Biochemist: Which surface of the target, a DUF2846 domain-containing protein from Cytophagales, does this nanobody cover?

Target: MKAHVFLPALLLGRWAEVPPPLQDAPAHLVIYRQREFNGSAYAIRINGQKLGVLLPNRYLQLDLPPGRVKVESVRDYFSEKQTVQLEAQPGRTYYFKAVEDIDFLTRTLLLAPVSEAQGQRELQGIKPAPASRSAR

Starting nanobody: QVQLVESGGGLVQPGGSLRLSCAASRSIAGVFFTGWYRQAPGKERESVASHLRFGFTNYADSVKGRFTISRDNAKNTVYLQMNSLKPEDTAVYYCTTFDVNSRRRSWGQGTQVTVSS

Computed backbone of the complex, before any changes:
Amino acid sequence: MKAHVFLPALLLGRWAEVPPPLQDAPAHLVIYRQREFNGSAYAIRINGQKLGVLLPNRYLQLDLPPGRVKVESVRDYFSEKQTVQLEAQPGRTYYFKAVEDIDFLTRTLLLAPVSEAQGQRELQGIKPAPASRSAR
Amino acid sequence: QVQLVESGGGLVQPGGSLRLSCAASRSIAGVFFTGWYRQAPGKERESVASHLRFGFTNYADSVKGRFTISRDNAKNTVYLQMNSLKPEDTAVYYCTTFDVNSRRRSWGQGTQVTVSS
Repeated sequence: MKAHVFLPALLLGRWAEVPPPLQDAPAHLVIYRQREFNGSAYAIRINGQKLGVLLPNRYLQLDLPPGRVKVESVRDYFSEKQTVQLEAQPGRTYYFKAVEDIDFLTRTLLLAPVSEAQGQRELQGIKPAPASRSAR
Repeated sequence: QVQLVESGGGLVQPGGSLRLSCAASRSIAGVFFTGWYRQAPGKERESVASHLRFGFTNYADSVKGRFTISRDNAKNTVYLQMNSLKPEDTAVYYCTTFDVNSRRRSWGQGTQVTVSS
């Protein structure tokens, strides 16, 4: 999490640094998956980098610089992926409900954008996924 | 449960335009995912465009800037505006929806688009 420090202008002859407002604030991304029977595991990639593996009853969370973001879910690298692209705004939180979409020809994980209220409500009782970079 | 019927396909010259329509048999206002896929002969079905709630849209790189997906919830209809058509856009185009509550995907029967001189 990136913090910005305000230096108030207190006296004449001193220039307070006025940081950019929310333009530097990170965007917050939450991808969550409710409990499912026999749900497959899916890798979640952000701008090409694997964030983690999303199983049922798990969520992944990431803070990002504002700007263009590509979110992908992939069962394995031979499988069709689901993709969502967005222009992430400073300080905004984006909730994606991950729902397995099973068609007889394919199995994918749909990333459905939901409201903040729905995301916060549905996240209750969902556990965090292990971080991908701590492959321990 | 949702029946989807595509229309608006046909034969068009390169550089031309078509507008595909997909009529749904019931309300799509609460449906999280609507989209268009296409399948050319001898190729796998591929995603072309999708419309998610809250204004999120996605496009295949091959159609970005030329195709526009939209939905009219009052008419229960999803549209695909296809401009600057190319021979490689020739395919059967399928409308689809995914209902996150029932976890069911619905497919239309498809409409043929042929781009040829």

Structural biologist: Mainly a set of strands, with a hydrophobic patch around the target's Leu86, Phe96 and Pro113, and acidic Asp101 and Asp103 further along. Numbering is sequential along each chain, not an antibody scheme. Every structure and outcome here is a model's prediction, not a measurement.

Biochemist: Do asparagine in place of Val31, glycine in place of Arg53, isoleucine in place of Val100 and threonine in place of Ser102 make a better binder?

Structural biologist: Yes, by prediction, and this becomes the incumbent. In CDR3, Ile100 keeps valine's contact with target Val99 and adds Lys97 and Ala112. Residues 31 and 102 make no steady contact, and 53 still only grazes the target. Isoleucine's extra bulk may help, but no edit is isolated.

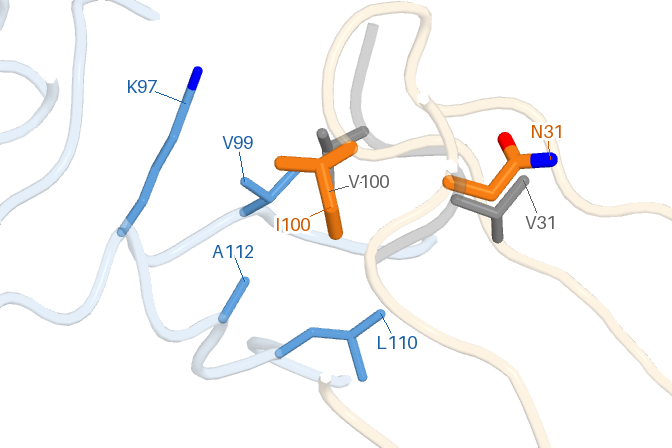
Isoleucine in place of Val100 and asparagine in place of Val31 with target Lys97, Val99 and Ala112, showing old side chains gray, new ones orange and target residues blue. These views use one predicted model apiece and draw its polar contacts as dashes; a bond that most other predictions lack is treated as absent in the text.

Biochemist: Is the mutant with tryptophan in place of Leu52, serine in place of Gly53, tyrosine in place of Phe98 and lysine in place of Arg103 an improvement?

Structural biologist: No, a large predicted regression, with no reliable pose. Leu52, in CDR2, rests on target Val84 and Pro113, and Phe98, in CDR3, on Val99, Asp101 and Leu110. Larger side chains may not fit there.

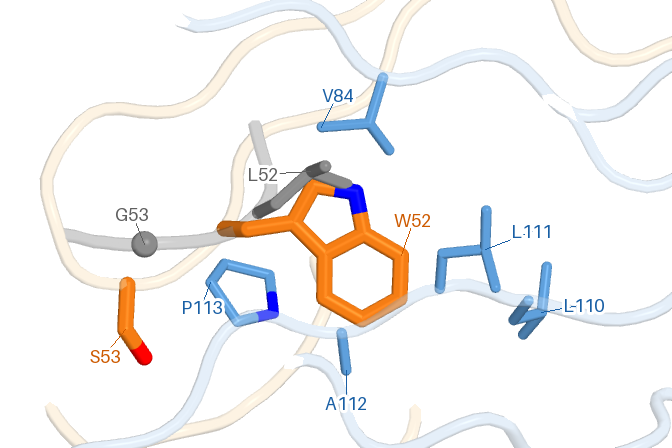
Tryptophan in place of Leu52 and serine in place of Gly53, with target Val84 and Pro113.

Biochemist: Does glycine in place of Arg103 alone leave binding unchanged?

Structural biologist: Yes, essentially, in the prediction; the incumbent stays. The arginine's salt bridge to target Glu36 disappears, and glycine merely brushes Val99. That bridge seems dispensable, perhaps because water competes for exposed charges.

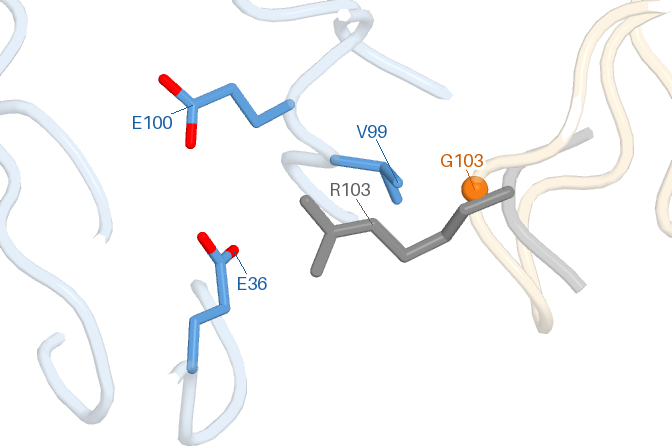
Glycine in place of Arg103, with target Glu36 and Val99.

Biochemist: If built, would a mutant with tyrosine in place of Phe54, glutamate in place of Phe98, leucine in place of Ile100 and lysine in place of Arg103 beat the incumbent?

Structural biologist: Probably not; it is predicted to fall far short, and its placement is uncertain. Phe54 normally covers target Pro113, Val114 and Ser115. My suspect, though, is glutamate, which would put negative charge beside target Asp101.

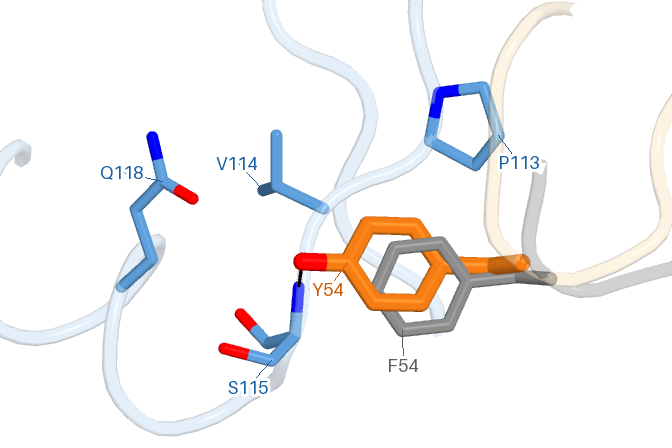
Tyrosine in place of Phe54, with target Pro113, Val114 and Ser115.

Biochemist: How do alanine in place of both Leu52 and Phe54, tryptophan in place of Phe56 and asparagine in place of Ile100 rank?

Structural biologist: Far below the incumbent, as computed, without a trustworthy pose. The alanines remove hydrophobic cover from target Pro113. Phe56 nestles among the target's Val84, Leu86, Tyr94, Phe96 and Pro113, where tryptophan may be too large.

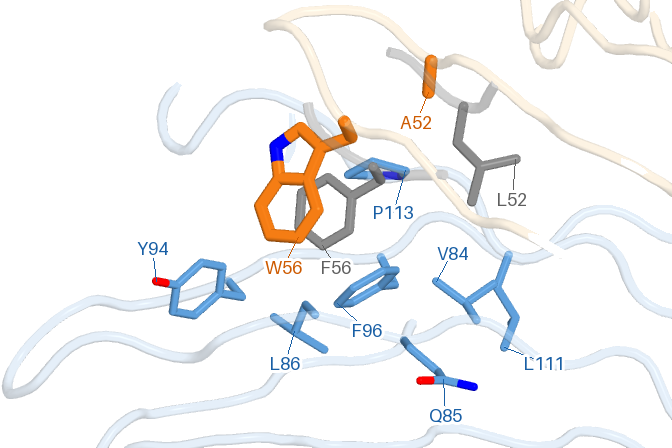
Tryptophan in place of Phe56 and alanine in place of Leu52, with target Leu86, Phe96 and Pro113.

Biochemist: Do tyrosine in place of both Phe33 and Phe54, serine in place of Phe56 and histidine in place of Thr57 make a better binder?

Structural biologist: No, a worse one by prediction. Tyr33 gains a hydrogen bond to target Gln82, Tyr54 loses Ser115, and residue 57 still makes no steady contact. Ser56 only skims the target's Val84 and Gln85; vacating the hydrophobic patch is the likeliest cost.

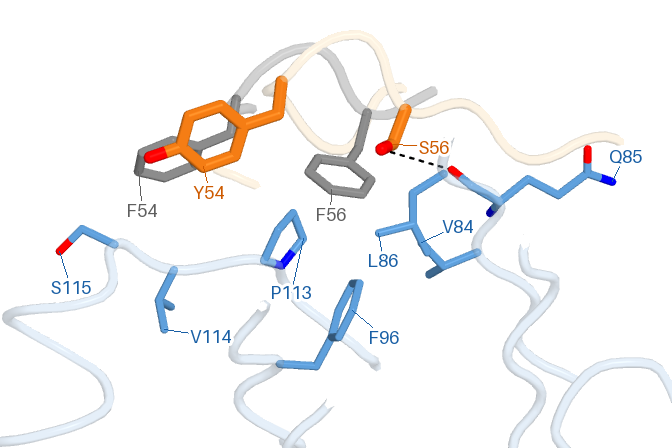
Serine in place of Phe56 and tyrosine in place of Phe54, with target Val84, Phe96 and Pro113.

Biochemist: Are aspartate in place of both Phe33 and Gly53, tryptophan in place of Phe54 and leucine in place of Phe98 an improvement?

Structural biologist: No, a severe predicted regression, and no convincing pose emerges. The aspartates would bring charge near the target's nonpolar Leu110, Leu111 and Pro113, though the reshaped side chains at 54 and 98 could also contribute.

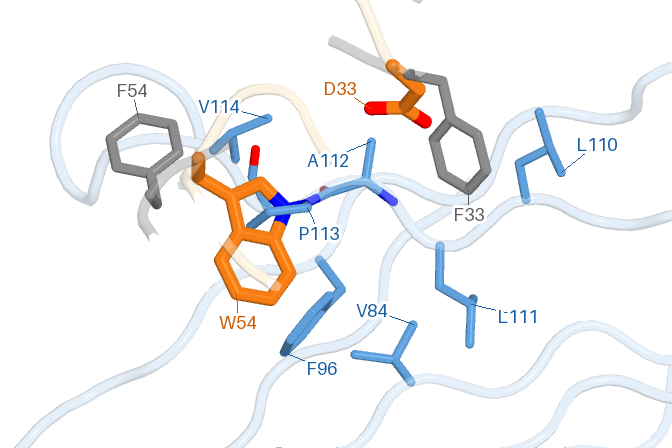
Tryptophan in place of Phe54 and aspartate in place of Phe33, overlaid on the earlier pose, with target Leu110, Leu111 and Pro113.

Biochemist: Does proline in place of Phe33 leave binding unchanged?

Structural biologist: No, predicted binding rises sharply, giving a new incumbent. This CDR1 residue keeps target Leu110 but loses Leu111, so contacts don't explain the gain. Proline restricts the backbone and might hold the loop in a suitable shape.

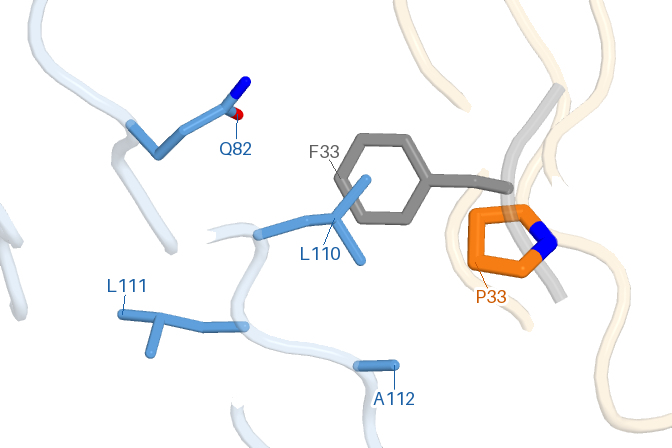
Proline in place of Phe33, with target Leu110 and Leu111.

Biochemist: Would leucine in place of Phe56, tryptophan in place of both Asn58 and Phe98, and glycine in place of Arg103 beat that?

Structural biologist: Probably not; the prediction is far worse, and the pose unresolved. Leucine offers the patch less surface, and tryptophan at 58 cannot mimic asparagine's hydrogen bonds to the backbone of target Thr83 and Gln85. Crowding at 98 is also possible.

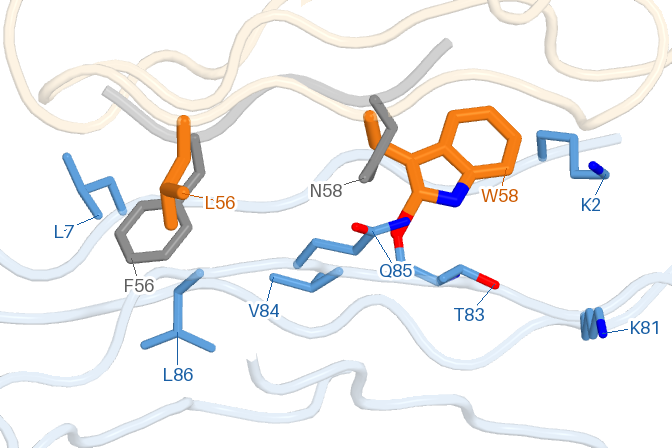
Leucine in place of Phe56 and tryptophan in place of Asn58, with target Thr83, Gln85 and Leu86.

Biochemist: Where do glycine in place of both Ala29 and Arg103, aspartate in place of Gly30 and valine in place of Asn58 rank?

Structural biologist: Above the incumbent in predicted binding, so they are carried forward. Residues 29 and 30 make no steady contact either way. Val58 gives up the hydrogen bonds to the target's backbone, Gly103 drops the bridge to target Glu36, and Pro33 loosens from Leu110. Those losses leave the gain unexplained.

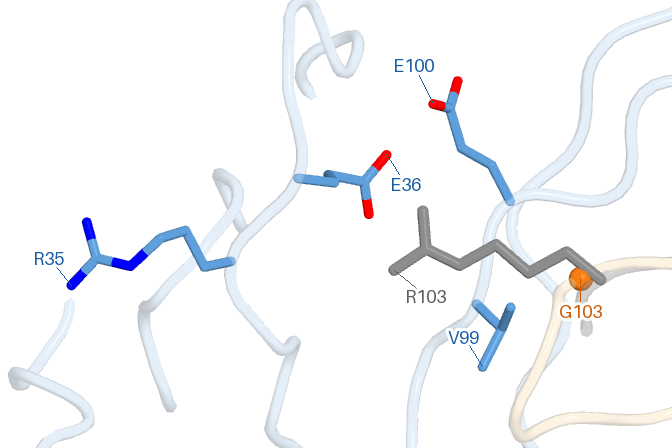
Glycine in place of Arg103, with target Glu36, Val99 and Glu100.

Biochemist: Does threonine in place of Arg105 make a better binder?

Structural biologist: No, a much worse one, as modelled. This CDR3 arginine forms a salt bridge with target Asp101. Threonine instead touches target Asp103 and makes a backbone hydrogen bond to it, while the nanobody's framework Arg45 loses its bridge to that aspartate. This acidic stretch apparently needs positive partners.

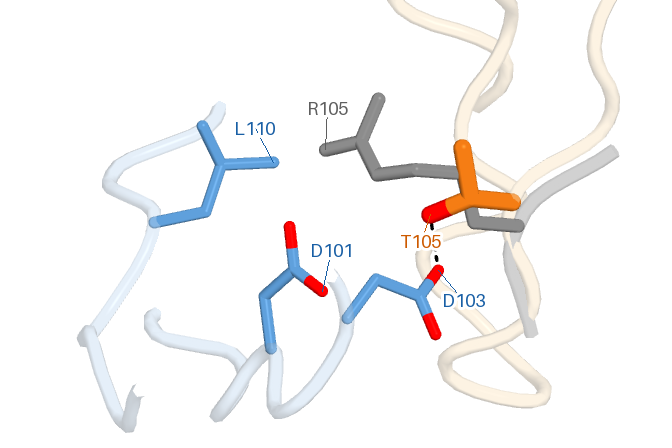
Threonine in place of Arg105, with target Asp101 and Asp103.

Biochemist: Are valine in place of Leu52, isoleucine in place of Phe54, glutamate in place of Phe98 and aspartate in place of Arg105 an improvement?

Structural biologist: No, a large predicted regression, lacking a dependable pose. Both new acids would face target Asp101 and probably repel it, while the smaller CDR2 side chains offer Pro113 less cover.

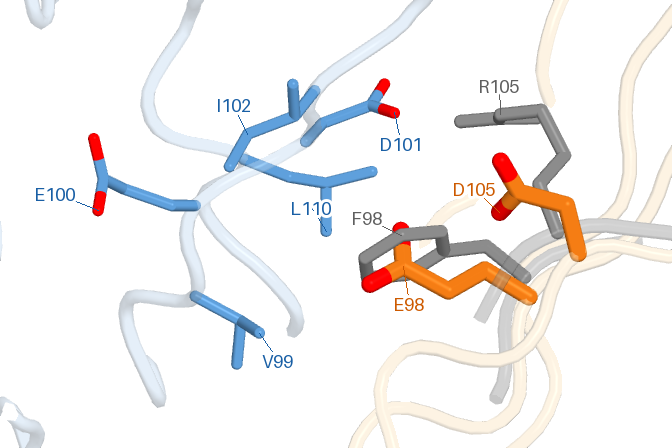
Glutamate in place of Phe98 and aspartate in place of Arg105, overlaid on the earlier pose, with target Val99, Asp101 and Leu110.

Biochemist: Does phenylalanine in place of Pro33 leave binding unchanged?

Structural biologist: No, predicted binding drops steeply. The ring packs against target Leu110, Leu111 and Ala112, where proline makes only glancing contact. But the nanobody's Asn31 loses the hydrogen bond it now makes to target Gln118, and Ile100 loses Lys97. The ring may push neighbouring loops out of position.

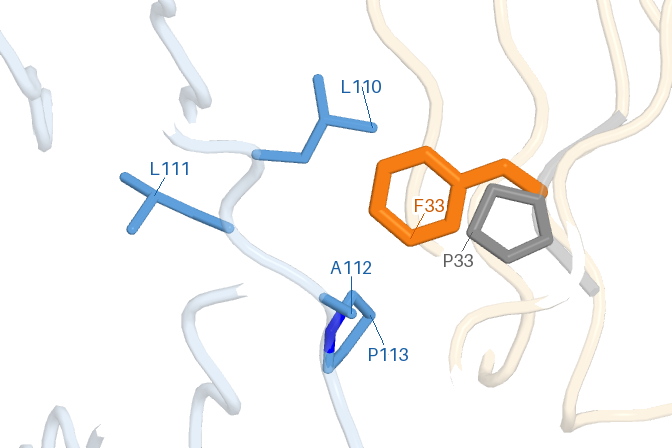
Phenylalanine in place of Pro33, with target Leu110, Leu111 and Ala112.

Biochemist: Would glutamine in place of Asn31, alanine in place of Leu52, asparagine in place of Phe54 and tyrosine in place of Phe56 beat the incumbent?

Structural biologist: Probably not; they are expected to fall far short. Gln31 keeps the bond to target Gln118, but Ala52 loses contact, Asn54 retains only Pro113, and Tyr56 only Val84. Losing CDR2's hydrophobic packing probably explains it.

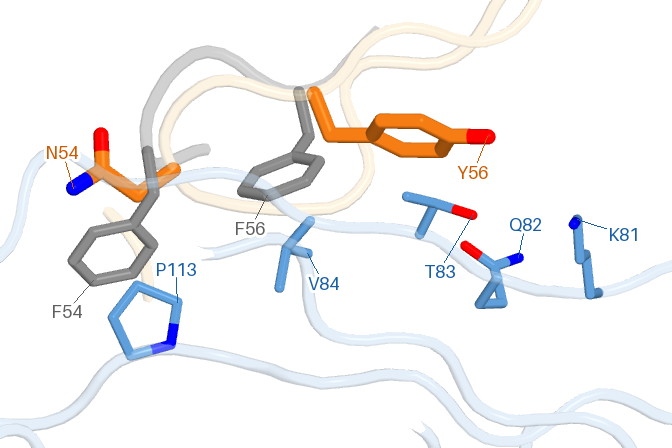
Tyrosine in place of Phe56 and asparagine in place of Phe54, with the old binder overlaid on the new pose, and target Val84 and Pro113.

Biochemist: How do glycine in place of Asn31, isoleucine in place of Leu52, valine in place of Gly53 and glutamine in place of Ile100 rank?

Structural biologist: Far below the incumbent, by prediction, with no credible pose. Glycine removes the side chain that bonds to target Gln118, glutamine puts a polar group near Ala112, and the branched residues may crowd Pro113. Their effects can't be separated.

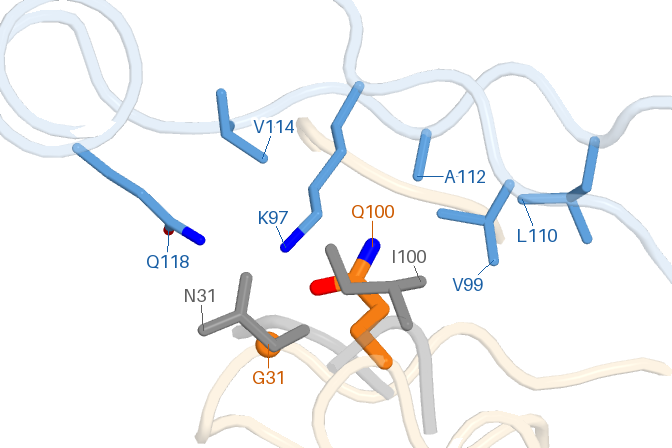
Glutamine in place of Ile100 and glycine in place of Asn31, overlaid on the earlier pose, with target Lys97, Ala112 and Gln118.

Biochemist: Which design is best overall?

Structural biologist: The incumbent, carrying Gly29, Asp30, Asn31, Pro33, Gly53, Val58, Ile100, Thr102 and Gly103. It is predicted to bind far better than the start, with a confidently modelled interface.

Final nanobody: QVQLVESGGGLVQPGGSLRLSCAASRSIGDNFPTGWYRQAPGKERESVASHLGFGFTVYADSVKGRFTISRDNAKNTVYLQMNSLKPEDTAVYYCTTFDINTGRRSWGQGTQVTVSS

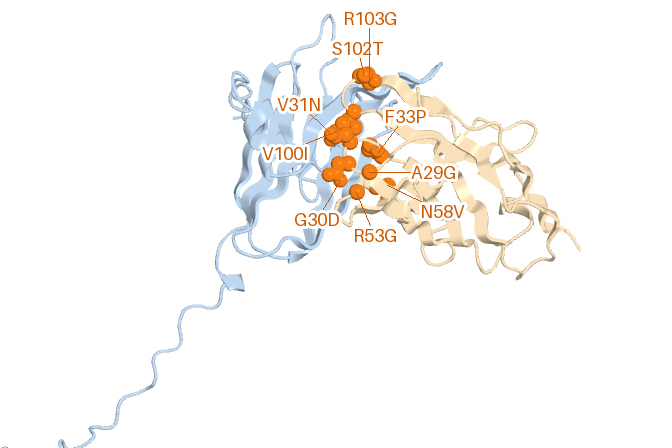
The final complex, target pale blue and binder pale orange, with side chains that differ from the start as orange spheres.

Biochemist: So what does this target want?

Structural biologist: The predictions favor hydrophobic cover: Phe56 on the patch around target Leu86 and Phe96, Leu52 and Phe54 on Pro113, Phe98 on Val99 and Leu110, and Ile100 on Lys97 and Ala112. Around that, the nanobody's Arg105 and Arg45 pair with target Asp101 and Asp103, while its Asn31 and Asn101 hydrogen-bond to Gln118 and Lys97.

The clearest evidence supports proline over phenylalanine at 33 and keeping arginine at 105; the arginine at 103 appears optional. The predictions argue against acids facing target Asp101, and against resizing or adding polarity at nanobody positions 52, 54, 56 and 98, though those edits only ever come in combination.